# Nanobody recognition of a hemerythrin family protein

The target was a hemerythrin family protein from a Rhodocyclaceae bacterium.

Target sequence: MPLIEWNASMATGHMEIDAQHTVLVAILNRLHDSIQAGEGEATTALVLKELIEYTRYHFRSEEALMVHIPSEVAQAHKNNHARLIQQVREFEAQCERGEIHPSELLDFLKDWLLLHITGTDKQLASALNKERQPA

Starting nanobody, numbered sequentially rather than by an antibody scheme: EVQLVESGGGLVQAGGSLRLSCAASGFILELFSVYWYRQAPGKEREWVAAISSSGSTLYADSVKGRFTISRDNSKNTVYLQMNSLKPEDTAVYYCNVNAFDDDGNAGDYWGQGTQVTVSS

Folding the sequences together gives this model.
């Protein structure tokens, strides 16, 4: 059973953002499955690393789309990205030292990803759609 | 309407303890990750501790072992127990939640802050 089940209410209406969100959900579900199945520390660590790297790619992709939207909206979104990346780096380091379990980090990533998909990126997608209106 | 109210700050001697509270109204804290941040004079705001919707906790290295974040969902409140306080813990402490407003827009909500002063 997937941790997050993708559904139409999660779509932002922006094709590139939505495609990347489905990949993020799939990797998050794969991490959950790895932990639940007891696939071993090396396998689970590889899936966690894949999730973190795809998240960084996703953020860069969104930030590249922001060049033509109002600077206040773009900066707020970039600030949220920077906060998450800083937190995830610290959490990953604690996992590597054996101080927290990957399932604890998964809990925070799940909470964040759901809010990002259903709220923050819908706001970004709306701003991008207004920018596409012809002059 | 969404509100976060911090309380429990004050003046304390080094080595002492304080417990901060963050009470929420207008939404259910249980559904979201809740963060404590602090800002010392002349410094940037930094995160301190976090608790997930499922109860997992994380701490910044500078406070690990001394601070404990907890949640009482029946009171819609999150706490920060601060032990073995040092002068460098002096700051305004804020709680933070990213949640939805009544119109479904994502919002970044902060309380007003509570001052913690640790004297040597």
């Amino acid at each position: 059973m997937p941790l997050i089940e993708w559904n139409a209410s999660m779509a932002t209406g922006h094709m590139e953002i939505d495609a990347q969100h489905t990949v993020l959900v799939a990797i998050l579900n794969r991490l959950h499955d790895s932990i639940q199945a007891g696939e071993g520390e090396a396998t689970t660590a590889l899936v966690l690393k894949e999730l973190i790297e795809y998240t960084r790619y996703h953020f860069r992709s969104e930030e590249a789309l922001m060049v033509h939207i109002p600077s206040e909206v773009a900066q707020a979104h970039k600030n949220n990205h920077a906060r998450l990346i800083q937190q995830v780096r610290e959490f990953e380091a604690q996992c590597e030292r054996g101080e927290i379990h990957p399932s604890e980090l998964l809990d925070f990533l799940k909470d964040w990803l759901l809010l990002h998909i259903t709220g923050t990126d819908k706001q970004l997608a709306s701003a991008l759609n207004k920018e596409r209106q012809p002059a | 309407e969404v509100q976060l109210v911090e309380s429990g700050g004050g003046l304390v001697q080094a080595g002492g303890s304080l417990r901060l509270s963050c009470a929420a109204s207008g939404f259910i804290l249980e559904l979201f990750s809740v963060y404590w941040y602090r800002q010392a004079p002349g410094k940037e705001r930094e995160w301190v501790a976090a608790i997930s919707s499922s109860g997992s906790t994380l701490y910044a290295d500078s406070v690990k072992g001394r601070f404990t974040i907890s949640r009482d969902n029946s009171k819609n409140t999150v706490y920060l127990q601060m032990n073995s306080l040092k002068p460098e813990d002096t700051a305004v402490y804020y709680c933070n939640v990213n949640a939805f407003d009544d119109d479904g827009n994502a919002g970044d909500y902060w309380g007003q802050g509570t001052q913690v002063t640790v004297s040597s």

All structures and outcomes described here were computed, and none was checked by experiment.

## 1. Ser52→Val and Ser56→Tyr

Together, Ser52→Val and Ser56→Tyr in CDR2 were predicted to destabilize the complex severely relative to the starting nanobody, which remained the reference. Ser52 had rested against target Asp107 and Phe108, while Ser56 had touched target Glu104 and hydrogen-bonded to Asp107. The variant could not be placed reliably. Crowding or loss of the hydrogen bond may have been responsible.

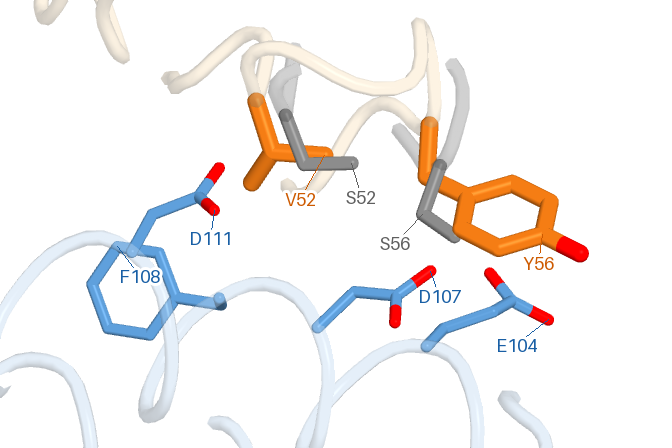
Ser52→Val and Ser56→Tyr near target Glu104, Asp107, Phe108 and Asp111, with old side chains gray, new ones orange and target residues blue. In every panel, a dashed line is a polar contact in that particular model; the discussion ignores those that don't recur across predictions.

## 2. Phe32→Tyr

Phe32→Tyr in CDR1 was predicted to be tolerated, without benefit, and was not kept. The phenylalanine only grazed target Asp111, and the tyrosine grazed Asp111 and Leu115. At this peripheral site, an added hydroxyl apparently made little difference.

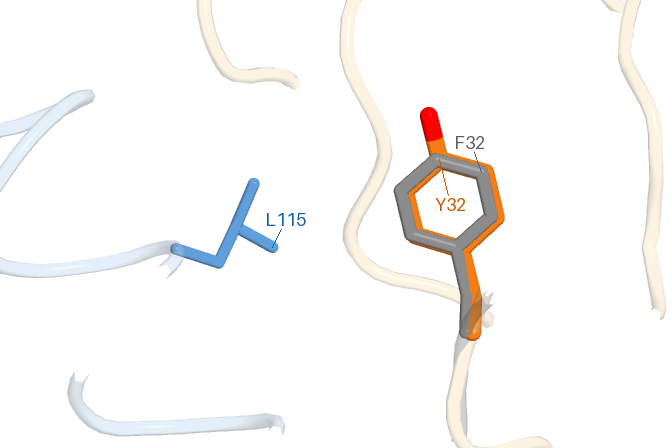
Phe32→Tyr beside target Leu115.

## 3. Leu58→Asn and Ala99→Gln

With Leu58→Asn in CDR2 and Ala99→Gln in CDR3, the nanobody was predicted to bind far worse. Leu58 had covered a hydrophobic patch formed by target Phe91, Ile100 and Phe108, whereas Ala99 had scarcely reached target Leu115. No dependable binding geometry emerged. A polar amide on that patch was the likelier fault, although the changes were not separated.

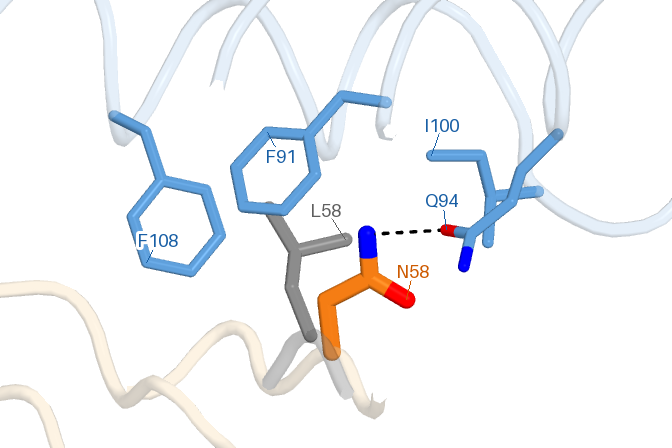
Leu58→Asn among target Phe91, Gln94, Ile100 and Phe108.

## 4. Ser52→Asp and Ala99→Pro

Ser52→Asp in CDR2 with Ala99→Pro in CDR3 was predicted to be highly damaging, and the binding mode became uncertain. A carboxylate replacing the serine beside target Asp107 and Phe108 would probably be repelled by Asp107. Proline may also have distorted the CDR3 backbone.

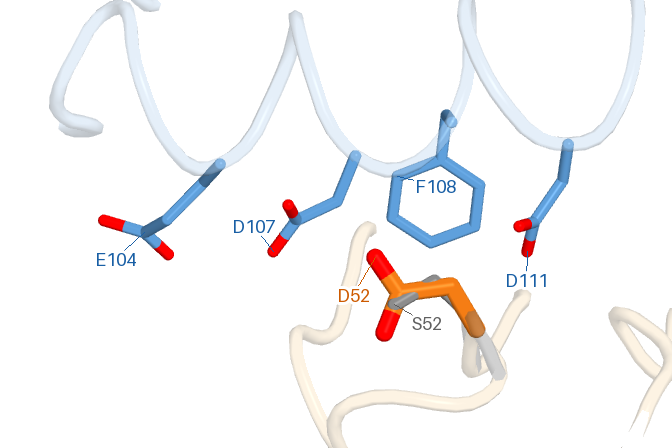
Ser52→Asp, superimposed on the reference pose, with target Glu104, Asp107, Phe108 and Asp111.

## 5. Ser52→Thr

The CDR2 change Ser52→Thr was about level with the reference by the score, so serine stayed. Threonine likewise lay against target Asp107 and Phe108, while surrounding contacts shifted: Phe108, for example, met binder Tyr35 instead of Ser33 and Ala50. The site evidently had room for a branched residue of valine's size, suggesting that the first trial had suffered from the missing hydroxyl or from Tyr56.

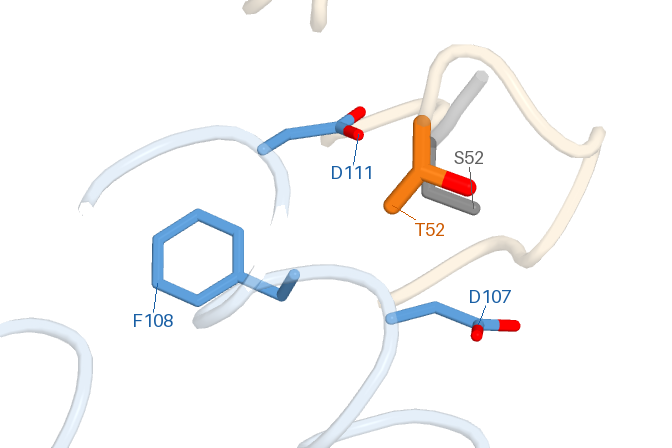
Ser52→Thr with target Asp107, Phe108 and Asp111.

## 6. Asn105→Arg

Asn105→Arg in CDR3 was predicted to stabilize the complex, and this variant became the reference. Both side chains merely brushed target Gln123, so direct contacts did not explain the gain. Longer-range attraction to the target's acidic residues was one possibility.

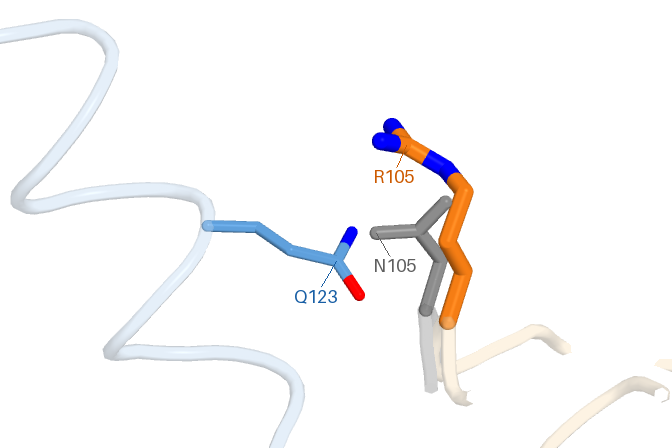
Asn105→Arg near target Gln123.

## 7. Tyr59→Gln and Asp108→Arg

The combination of Tyr59→Gln in CDR2 and Asp108→Arg in CDR3 was far inferior by the score. The backbone of Tyr59 had hydrogen-bonded to target Gln94, and binder Asp108 had formed a salt bridge with target Arg83. The new contacts could not be assigned with confidence. Since a backbone bond can survive a side-chain replacement, the charge reversal opposite Arg83 was the stronger suspect.

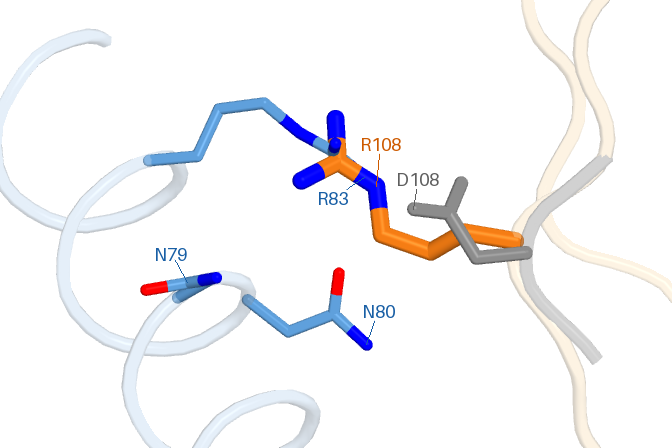
Asp108→Arg, overlaid on the reference pose, with target Asn79, Asn80 and Arg83.

## 8. Ser54→Gly and Asn98→Tyr

A variant carrying Ser54→Gly in CDR2 and Asn98→Tyr in CDR3 was predicted to bind worse. Tyrosine kept the asparagine's contact with target Leu115, reached Asn80 and Trp112, and hydrogen-bonded to Thr120. However, glycine gave up the serine's hydrogen bond to target Asp107, and the backbone bond between binder Ala106 and target Gln123 disappeared. These losses may have outweighed the broader contact.

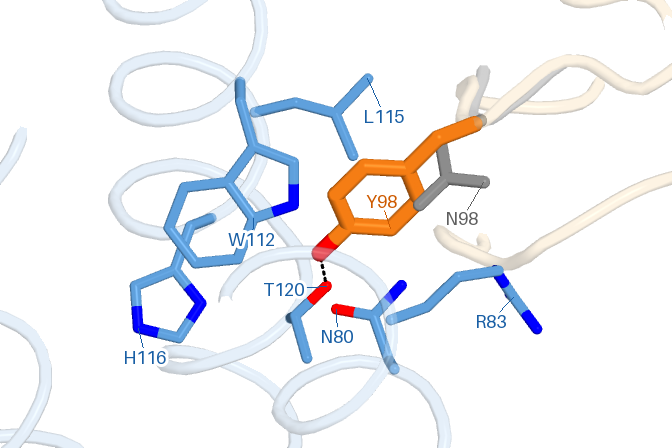
Asn98→Tyr among target Asn80, Trp112, Leu115 and Thr120.

## 9. Asn98→Val

On its own, Asn98→Val in CDR3 was predicted to destabilize the complex. Valine sat against target Leu115 just as asparagine had, leaving no obvious cause in the contacts. Despite its nonpolar neighbor, the position may have preferred a polar amide or disfavored branching close to the backbone.

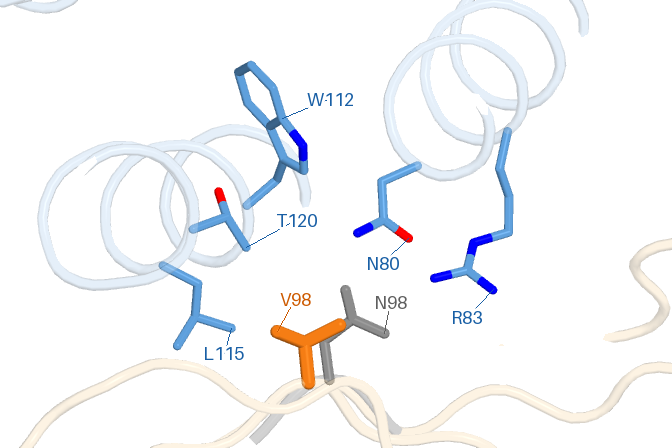
Asn98→Val with target Asn80, Arg83, Trp112 and Leu115.

## 10. Ile51→Lys and Leu58→Pro

The CDR2 changes Ile51→Lys and Leu58→Pro were predicted to be severely damaging. Ile51 had made only marginal contact with target Phe108, while Leu58 had occupied the hydrophobic patch. No credible placement was found for the variant. Proline could have disrupted both that packing and the local backbone, and lysine could have disturbed the fold at a position that usually points inward.

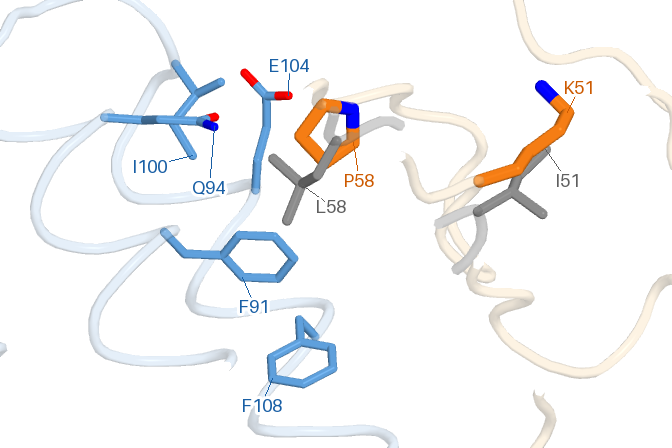
Ile51→Lys and Leu58→Pro near target Phe91, Ile100 and Phe108.

## 11. Leu58→Ile and Asp102→Glu

Leu58→Ile in CDR2 with Asp102→Glu in CDR3 was predicted to be advantageous, and both changes joined Arg105 in the reference. Isoleucine met the same target residues as leucine: Phe91, Ile100 and Phe108. Neither acid at binder position 102 touched the target consistently, which pointed toward a better fit at position 58. The gain came even though binder Asp61 now approached the similarly charged target Glu90.

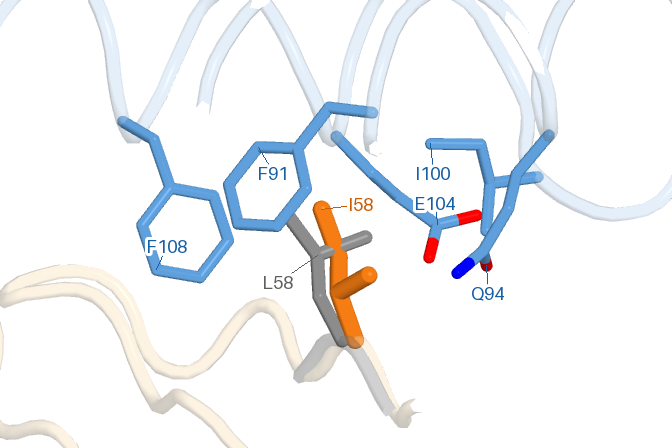
Leu58→Ile among target Phe91, Ile100 and Phe108.

## 12. Ile58→Leu

The reversion Ile58→Leu was inferior by the score, and isoleucine was retained. Because Glu102 stayed in the binder, this trial isolated the preference at position 58. Both isomers contacted target Phe91, Ile100 and Phe108, so the difference presumably lay in how their shapes matched the patch, or in isoleucine's preference for an extended backbone.

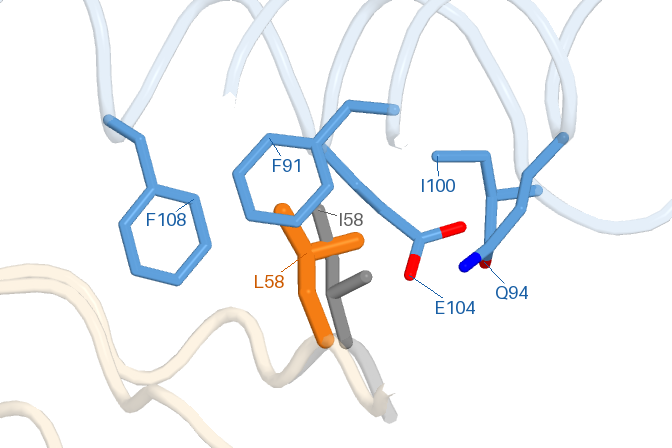
Ile58→Leu with target Phe91, Ile100 and Phe108.

## 13. Ser52→Glu and Asn96→Glu

Introducing Ser52→Glu in CDR2 and Asn96→Glu in CDR3 was predicted to destabilize the complex greatly. In the reference, Ser52 adjoined target Asp107 and Phe108, and Asn96 lightly touched target Arg83. The variant's orientation was unresolved. As with Asp52, an acid facing Asp107 offered a plausible explanation, though neither acidic replacement was tested alone.

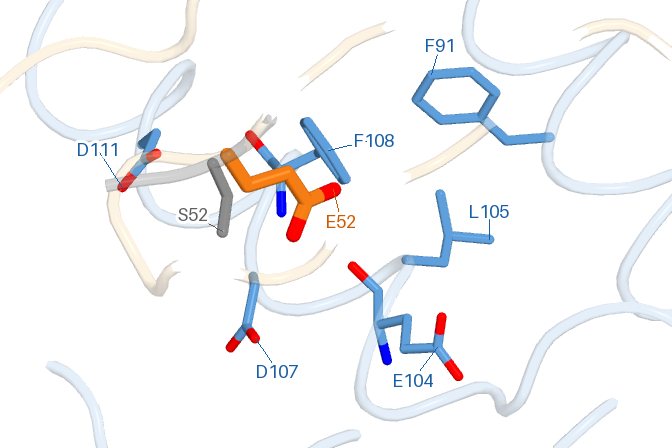
Ser52→Glu, superimposed on the reference pose, with target Glu104, Asp107, Phe108 and Asp111.

## 14. Ser54→Thr and Asn98→Lys

With Ser54→Thr in CDR2 and Asn98→Lys in CDR3, the nanobody was predicted to bind much worse, and no trustworthy complex was obtained. Threonine could in principle have preserved the serine's hydrogen bond to target Asp107. Suspicion therefore fell more on lysine, which would have replaced a neutral amide with a positive charge beside target Leu115 and near Arg83.

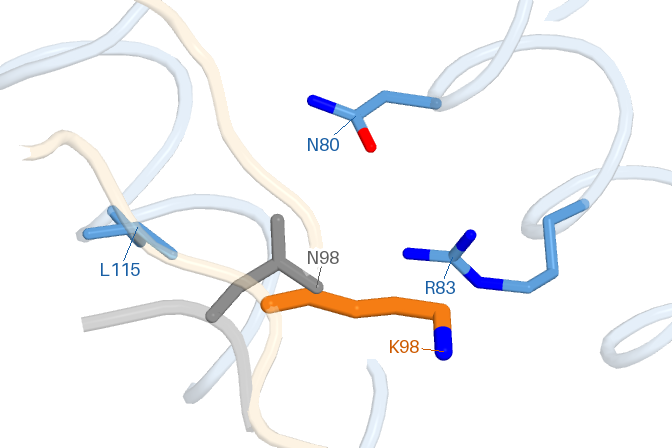
Asn98→Lys, overlaid on the reference pose, with target Asn80, Arg83 and Leu115.

## 15. Asn98→Gln and Phe100→Leu

The CDR3 changes Asn98→Gln and Phe100→Leu were together predicted to stabilize the complex, and both entered the reference. Glutamine preserved the neutral amide and the contact with target Leu115. Leucine also met Leu115 but lacked the phenylalanine's contacts with target Thr118 and Gly119. Binder Tyr37 lost its hydrogen bond to target Gln87, and binder Trp110 its contact with Arg83. The contacts thus did not account for the improvement, and neither change could be credited alone.

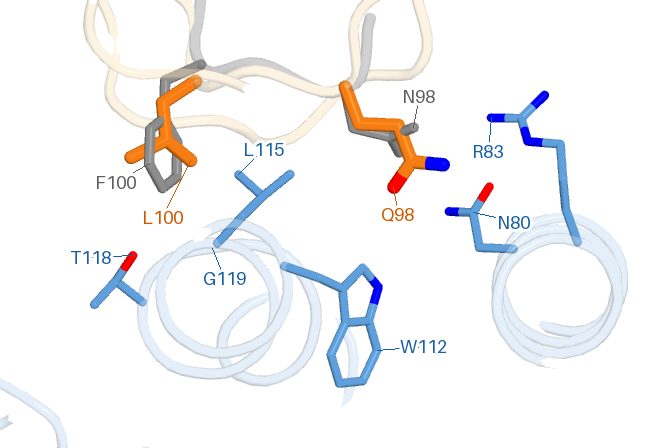
Asn98→Gln and Phe100→Leu near target Trp112, Leu115, Thr118 and Gly119.

## 16. Phe32→Gln and Ile58→Leu

Phe32→Gln in CDR1 with Ile58→Leu in CDR2 was predicted to be damaging. Position 32 kept its faint contact with target Asp111 but lost that with Leu115, while leucine still covered the hydrophobic patch. Binder Tyr37 regained its bond to target Gln87, and binder Asp61 was no longer close to Glu90. The decline despite these shifts agreed with the earlier preference for Ile58, although Gln32 may have contributed.

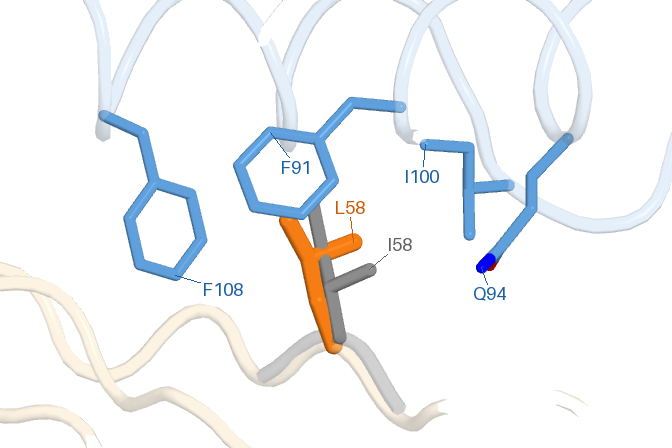
Ile58→Leu beside target Phe91, Gln94, Ile100 and Phe108.

## The final design and what the predictions favored

The best design came from trial 15 and carried Leu58→Ile, Asn98→Gln, Phe100→Leu, Asp102→Glu and Asn105→Arg. It was predicted to bind far better than the starting nanobody, with a confidently modelled interface.

Final sequence: EVQLVESGGGLVQAGGSLRLSCAASGFILELFSVYWYRQAPGKEREWVAAISSSGSTIYADSVKGRFTISRDNSKNTVYLQMNSLKPEDTAVYYCNVQALDEDGRAGDYWGQGTQVTVSS

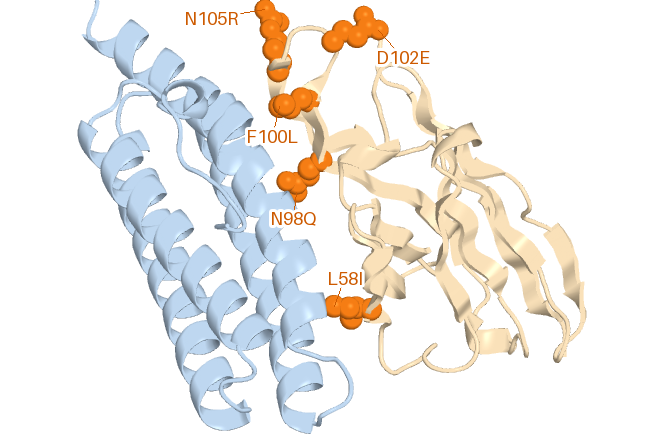
The whole final complex, with the target pale blue, the binder pale orange and side chains differing from the start as orange spheres.

The predictions favored hydrophobic cover for target Phe91, Ile100 and Phe108. Isoleucine was the best residue tried at binder position 58, supported by binder Trp47 and Ala50. Alongside it, small hydroxyl-bearing residues suited the target's acids: binder Ser33 and Ser53 bonded to Asp111, Ser54 and Ser56 bonded to Asp107, and position 52 accepted serine or threonine. Binder Asp61, Lys64 and Asp108 supplied complementary charges to target Arg97, Glu99 and Arg83, respectively.

Around target Leu115, the predictions favored a neutral amide at binder position 98, best as glutamine paired with Leu100. Arginine was preferred to asparagine at binder position 105, despite little direct contact.

The predictions argued directly against valine at binder position 98. Less certainly, because the changes came in pairs, they also disfavored acids at 52, bulk at 56, asparagine or proline at 58, tyrosine or lysine at 98, and a positive charge at 108.